Editing a nanobody against an oyster butyrophilin-like protein

The target is butyrophilin-like protein 1 from Ostreidae, possibly a single domain of it: MTDDGTFAWIIIAAVSLWWKLDSNGAVYAEGITQKLVDSGSQEVLECFIKNNKSEAKLIRWVKYSGMFPILIFQQMQHYPEFIKDGYLGRVRLVNQSSLELSDIRSSDEGLYECSITHTDGGKEELTHVHLKVKGNS

The starting binder is a 117-residue nanobody: QVQLVESGGGLVQPGGSLRLSCAASRSLSSFFRTGWYRQAPGKERESVASHFIFGRTNYADSVKGRFTISRDNAKNTVYLQMNSLKPEDTAVYYCTTVDLETVEESWGQGTQVTVSS

Predicted structure:
Amino acid sequence: MTDDGTFAWIIIAAVSLWWKLDSNGAVYAEGITQKLVDSGSQEVLECFIKNNKSEAKLIRWVKYSGMFPILIFQQMQHYPEFIKDGYLGRVRLVNQSSLELSDIRSSDEGLYECSITHTDGGKEELTHVHLKVKGNS
Amino acid sequence: QVQLVESGGGLVQPGGSLRLSCAASRSLSSFFRTGWYRQAPGKERESVASHFIFGRTNYADSVKGRFTISRDNAKNTVYLQMNSLKPEDTAVYYCTTVDLETVEESWGQGTQVTVSS
Repeated sequence: MTDDGTFAWIIIAAVSLWWKLDSNGAVYAEGITQKLVDSGSQEVLECFIKNNKSEAKLIRWVKYSGMFPILIFQQMQHYPEFIKDGYLGRVRLVNQSSLELSDIRSSDEGLYECSITHTDGGKEELTHVHLKVKGNS
Repeated sequence: QVQLVESGGGLVQPGGSLRLSCAASRSLSSFFRTGWYRQAPGKERESVASHFIFGRTNYADSVKGRFTISRDNAKNTVYLQMNSLKPEDTAVYYCTTVDLETVEESWGQGTQVTVSS
């Protein structure tokens, strides 16, 4: 490694630029899909099955209210699907595991989590989507 | 606003180990995700390891089996245990947090890890 002056300078500049750009507007976490939608619209919250070696046993969609995960939608093999009150008639699975949400309301805004559990007992596949609803509609 | 202070970086030979620490200015229970990213010179930054609010973890394929993320909630500190280090692990490692309520990401200043024979 060369002397610390050059490398330290690059690190400081990179961190400063990143922080400044994000702090001037909405700061979005990497690895979390951001969706900005209008009230009353329809949107697909994408969640894709990556493990193709076993069947998906359970597909769950939760929405976080603070630290509390609230179950929105669940599809388990051999069981009727669950849909939370307030989402009835507004959600369905598309593309196997993605959640289509229609008639979007301001109260739908928040952090959503899709989890896919497989019959092989392997690690859950997790996907996170941050849904923001434009203004007061 | 959260402050994140990384420590534990340094120079190590291939096959060696380091443990990175990140002290947060707030309770770790206030974060949806804590984690480590790294950026090598001339490369895009990449996620290395993540620890989610309910104990779920995720690792980059290149570090699976070699790196372990952990937390000490009493000390508001996140750790990255790095074993079997390779020259390609050379990078600046950044501690990151995602606020549970706002989903905003915060970054530490970074700590240099250099793996050189």

The target site combines strand residues (Y64, P69, L111, E113, L126, H128, H130) with loop residues (A26 to E30, I32, G66, M67, K123, E124) and the tryptophans W18 and W19. Numbering runs sequentially along each chain and follows no antibody scheme. All structures and binding outcomes here are computed, and experiments might disagree with them. Each step edits the parent sequence, meaning the best design so far.

1. Suppose V98L is introduced into the binder. What happens to its predicted binding? It weakens. V98 in CDR3 rests against target A29, and with leucine the binder cannot be placed reliably. The longer side chain may not fit there, and valine stays.

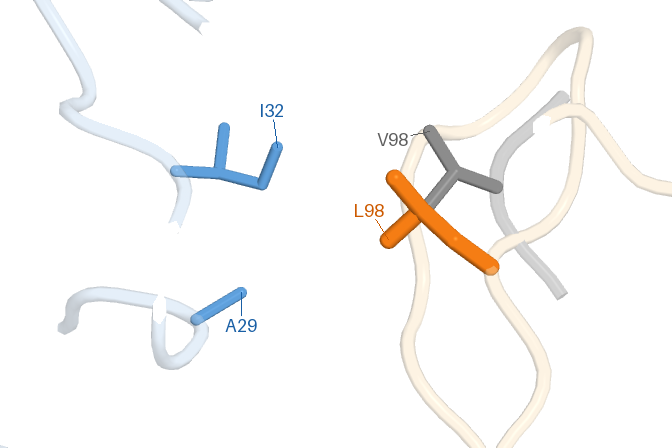
V98L beside target A29 and I32, with the old side chain gray, the new one orange and target residues blue. In every panel, a dashed line is a polar contact in that particular model; a bond that most other predictions lack is treated as absent in the text.

2. Does R33L strengthen the binder's hold on the target? No, predicted binding gets weaker. R33 in CDR1 hydrogen-bonds to the backbone of target E30. A leucine side chain cannot donate that bond, which may be why no dependable binding mode emerges. The edit is dropped.

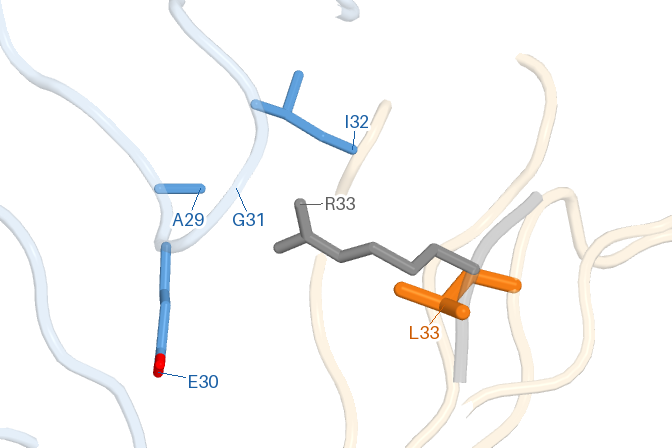
R33L with target A29, E30, G31 and I32.

3. Following L100F, how does the binder compare with the parent sequence? It is predicted to bind better. L100 in CDR3 lies against target G66 and M67, and phenylalanine keeps both while reaching target Y64. The broad ring plausibly suits this aromatic and methionine surface, although the binder also shifts and its F54 loses contact with Y64. L100F is carried forward.

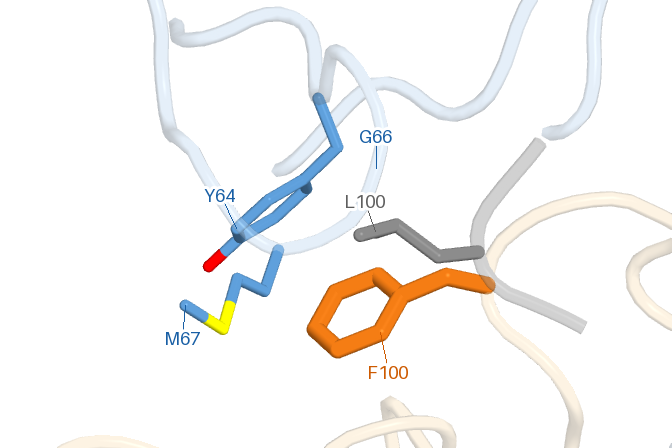
L100F with target Y64, G66 and M67.

4. Weaker or stronger: the binder with R33N? Far weaker in the prediction, with no trustworthy placement on the target. Asparagine can donate hydrogen bonds, but it is probably too short to reach the target E30 backbone as arginine does, and it lacks the positive charge. R33 stays.

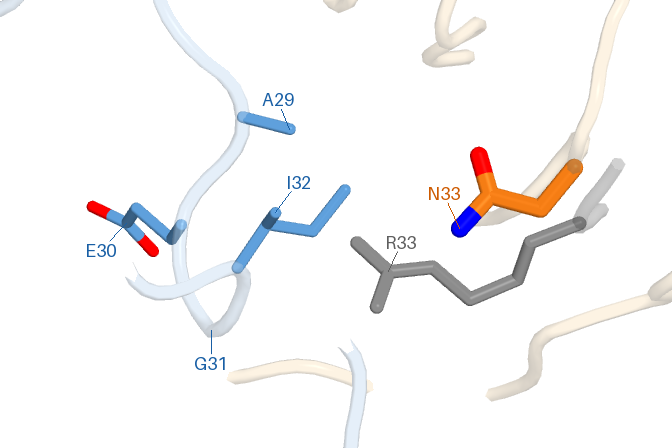
R33N with target residues A29 to I32.

5. What is the effect of R33G+I53A+T57I on binding? Very unfavourable: predicted binding suffers greatly. In the parent sequence, R33 bonds to target E30, while in CDR2 I53 leans on target Y64 and the T57 backbone bonds to target K123. The variant has no reliable arrangement to inspect. Losing arginine is a likely cause given steps 2 and 4, but the edits are not separated, and none is kept.

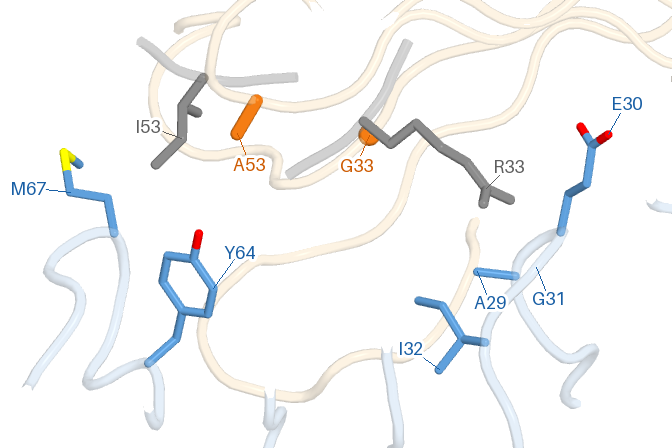
R33G and I53A with target A29 to I32, Y64 and M67.

6. Suppose F52L+E105Q is introduced. What happens to binding? It is predicted to improve greatly. In CDR2, F52 sits against target H128, which leucine only grazes. In CDR3, Q105 keeps the glutamate's contact with target A29 and its bond to the target E30 backbone. Binder R45 also gains contact with target W18. Removing a negative charge beside E30 could relieve repulsion, but neither edit is tested alone. Both enter the parent sequence.

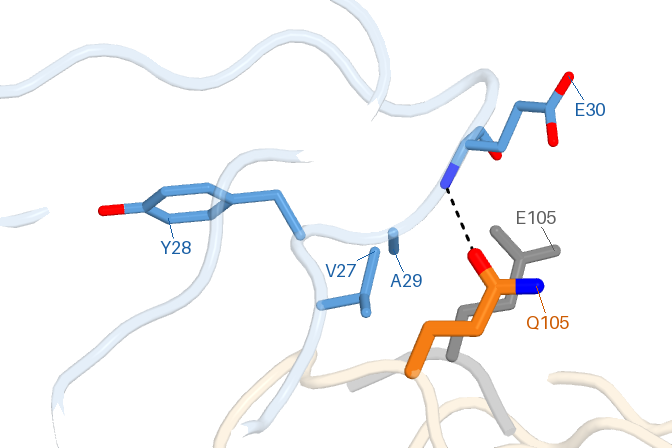
E105Q with target V27, Y28, A29 and E30.

7. Does L52F+I53T+R56K tighten the binder's grip? No, modelled binding gets weaker. R56 in CDR2 forms salt bridges with target E113 and E124 and lies against L126, whereas lysine keeps only the E124 bridge. The smaller T53 gives up most of the contact with target Y64, and F52 finds no steady partner. Arginine's wide, forked end probably spans two acids better, though any of these edits may contribute. All are dropped.

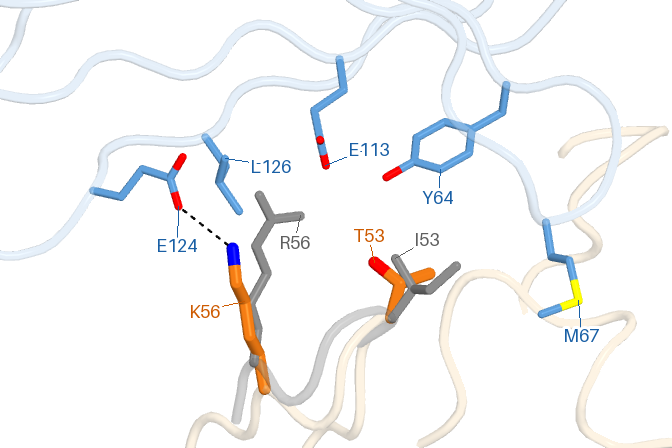
R56K and I53T with target Y64, M67, E113, E124 and L126.

8. Following S29T+I53L+V103M, how does the binder compare with the parent sequence? It is predicted to bind worse. In CDR3, M103 keeps target L111 and H130 and adds a backbone-to-backbone bond with A29, but loses valine's contact with target I32. L53 only brushes target Y64 and M67, while binder F54 regains Y64. In CDR1, T29 loses serine's faint touch on target M67. The lost packing may outweigh the gains, and the parent sequence stands.

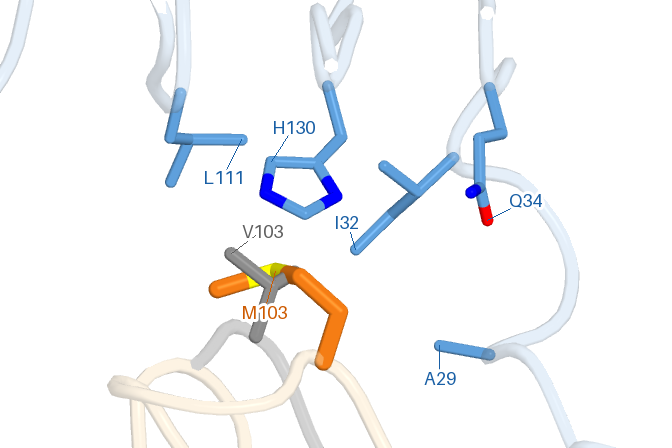
V103M with target A29, I32, Q34, L111 and H130.

9. Weaker or stronger: the binder with S29F? Neither, as predicted binding is about the same. Phenylalanine settles against target M67, which serine hardly reaches, so an added contact need not bring a gain. The edit is not adopted at this step.

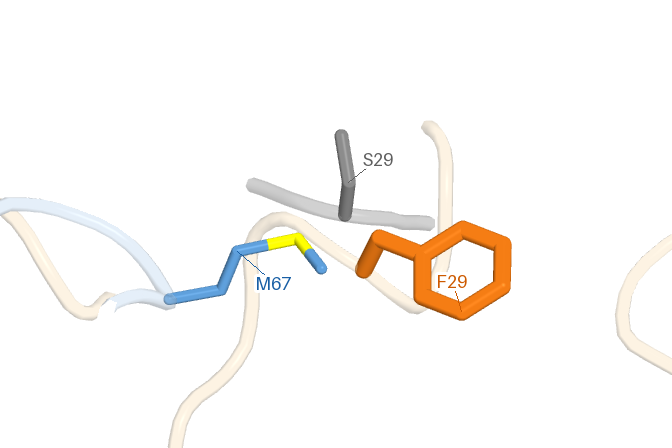
S29F with target M67.

10. What is the effect of S29F+T102Q+E104H on binding? Favourable: predicted binding improves. F29 again meets target M67. In CDR3, Q102 skims target H130 just as threonine does, and H104 trades a marginal contact with target V27 for packing against A26. Since S29F alone changes little, the gain seems to need one or both CDR3 edits, perhaps in combination with it. All three are carried forward.

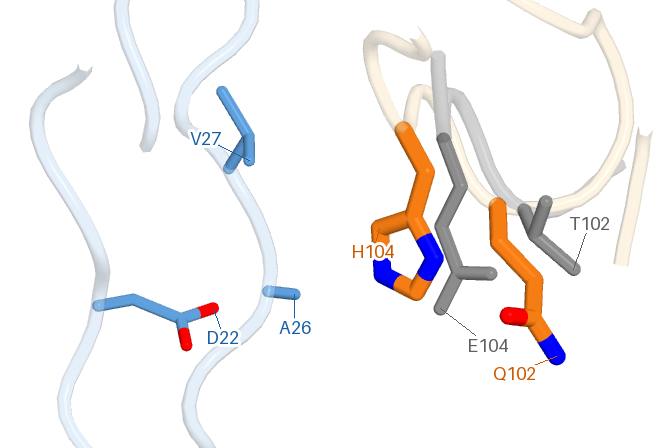
E104H and T102Q with target D22, A26 and V27.

11. Suppose F29S+F54N+F100L is introduced. What happens to binding? It is expected to weaken. S29 largely lets go of target M67. In CDR2, N54 loses the ring's contact with target P69 and only grazes Y64 and E113, while binder R56 loses its bridge to E113. L100 still touches target Y64, G66 and M67, so reaching Y64 cannot be the whole explanation of step 3. Less aromatic surface is a plausible shared cause, and the three phenylalanines stay.

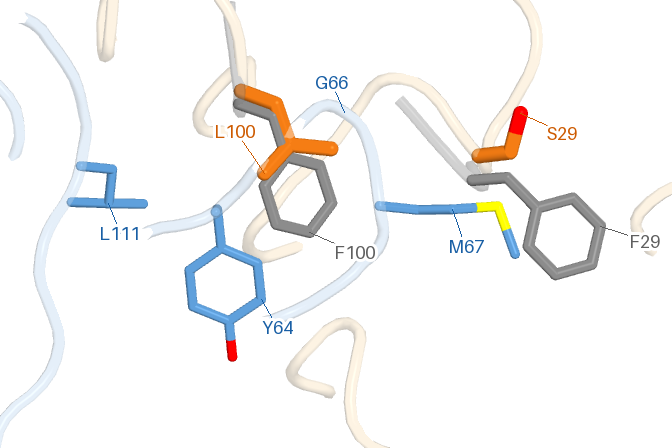
F100L and F29S with target Y64, G66, M67 and L111.

12. Does T34V+H104E strengthen the binder's hold? No, predicted binding stays roughly where it was. Position 34 in CDR1 has no steady target contact with either side chain, and glutamate at 104 rests on target A26 as histidine does. The parent sequence is unchanged.

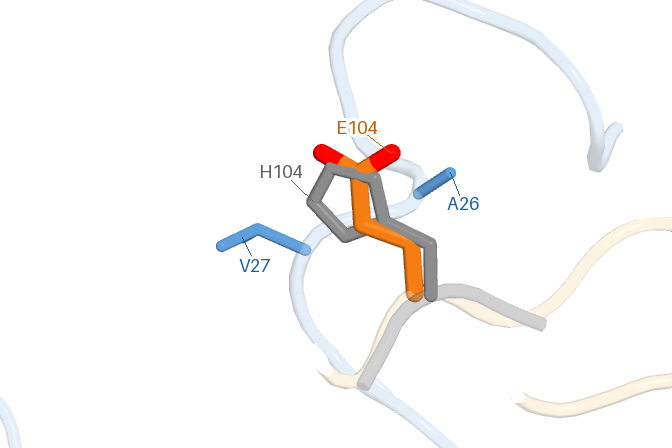
H104E with target A26 and V27.

13. Following H104E alone, how does the binder compare with the parent sequence? It is predicted to bind comparably. This time glutamate leaves target A26 and just brushes V27, so the A26 contact appears dispensable. Histidine is therefore unlikely to explain step 10 by itself. T102Q or a combination may matter, but the contacts do not settle it. H104 stays.

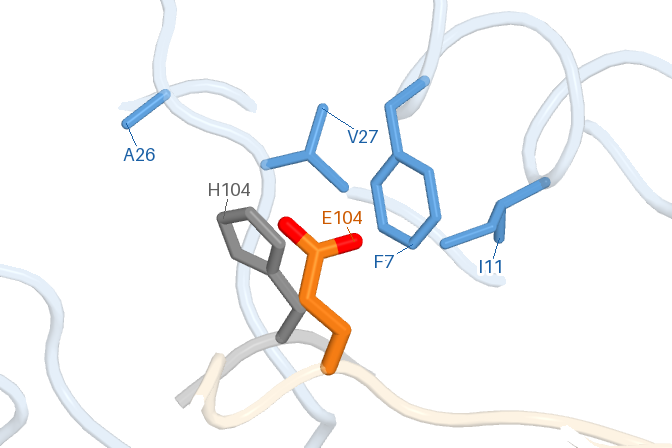
H104E with target F7, I11, A26 and V27.

14. Weaker or stronger: the binder with R33K? Weaker, by prediction. Lysine preserves the positive charge, yet it loses the backbone hydrogen bond and scarcely touches target E30. This suggests that arginine's reach and hydrogen-bonding geometry matter beyond its charge. R33 is retained.

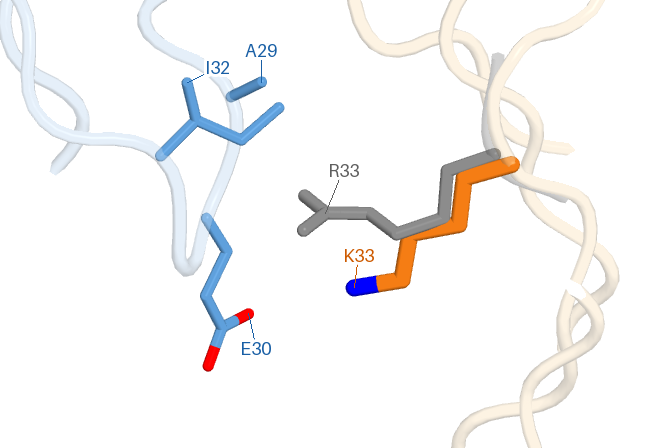
R33K with target A29, E30 and I32.

15. What is the effect of F32I+L52S on binding? Very unfavourable: computed binding falls sharply, and no reliable complex emerges. F32 in CDR1 nestles against target I32, L111 and H128, while L52 only skims target L126 and H128. Losing the well-packed ring is the likelier cause, though the small, polar serine may share responsibility. Neither edit is kept.

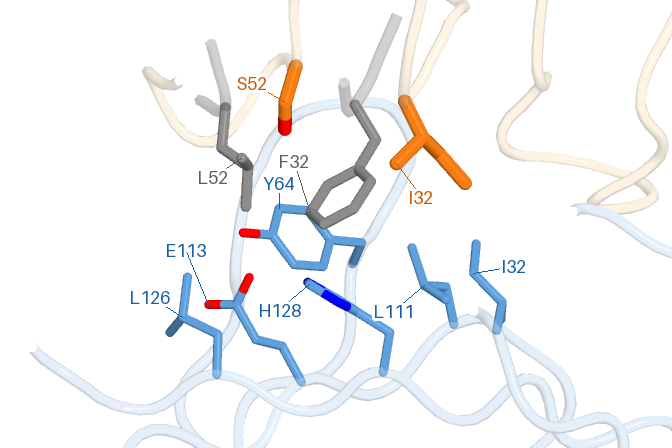
F32I and L52S with target I32, Y64, L111, E113, L126 and H128.

16. Suppose F54Y is introduced. What happens to predicted binding? It changes very little. Tyrosine keeps the ring against target P69 and adds a hydrogen bond to the target M67 backbone. That bond may only repay the cost of taking the hydroxyl out of water. F54 stays.

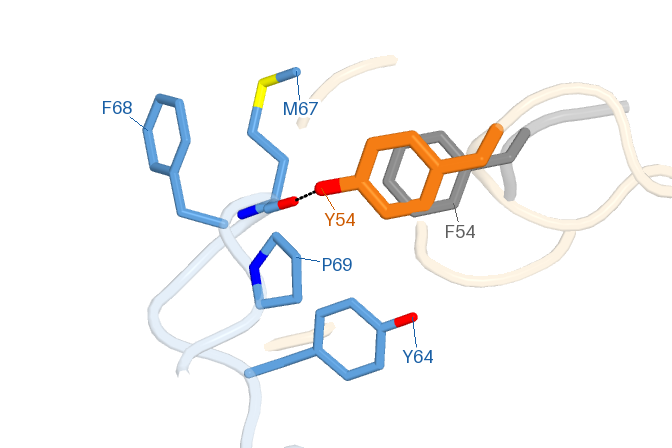
F54Y with target Y64, M67, F68 and P69.

The best design comes from step 10 and carries S29F+F52L+L100F+T102Q+E104H+E105Q. It is predicted to bind far better than the starting nanobody, with moderate confidence in the modelled interface. Its sequence is: QVQLVESGGGLVQPGGSLRLSCAASRSLFSFFRTGWYRQAPGKERESVASHLIFGRTNYADSVKGRFTISRDNAKNTVYLQMNSLKPEDTAVYYCTTVDFEQVHQSWGQGTQVTVSS

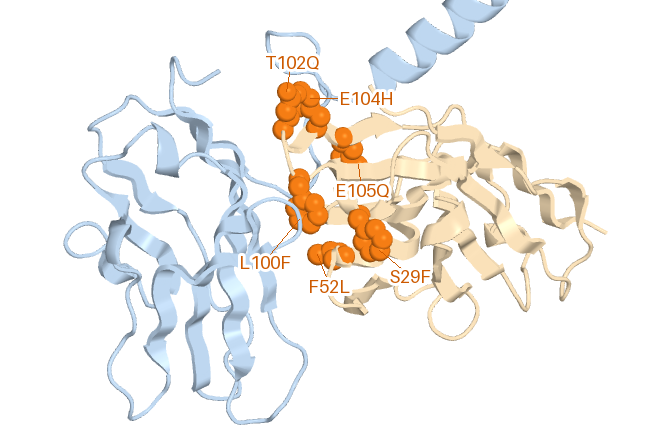
The whole final complex, with the target pale blue, the binder pale orange and side chains that differ from the start as orange spheres.

Against this target, the predictions favour a binder that hydrogen-bonds to the target E30 backbone from positions 33 and 105. Arginine outperforms every replacement tried at 33, and neutral Q105 is favoured when introduced together with L52. They also favour aromatic packing, with binder F100 on target Y64, G66 and M67. On the less direct evidence of combined edits, they favour binder F32 on target I32, L111 and H128, a ring at 54 on target P69, R56 across target E113 and E124, and the branched hydrophobic residues I53 and V103.

The predictions tolerate tyrosine at binder position 54 and glutamate at 104. They argue against replacing R33 even with lysine, enlarging V98 to leucine, stripping several rings from the interface at once, or assuming that an extra contact must improve binding.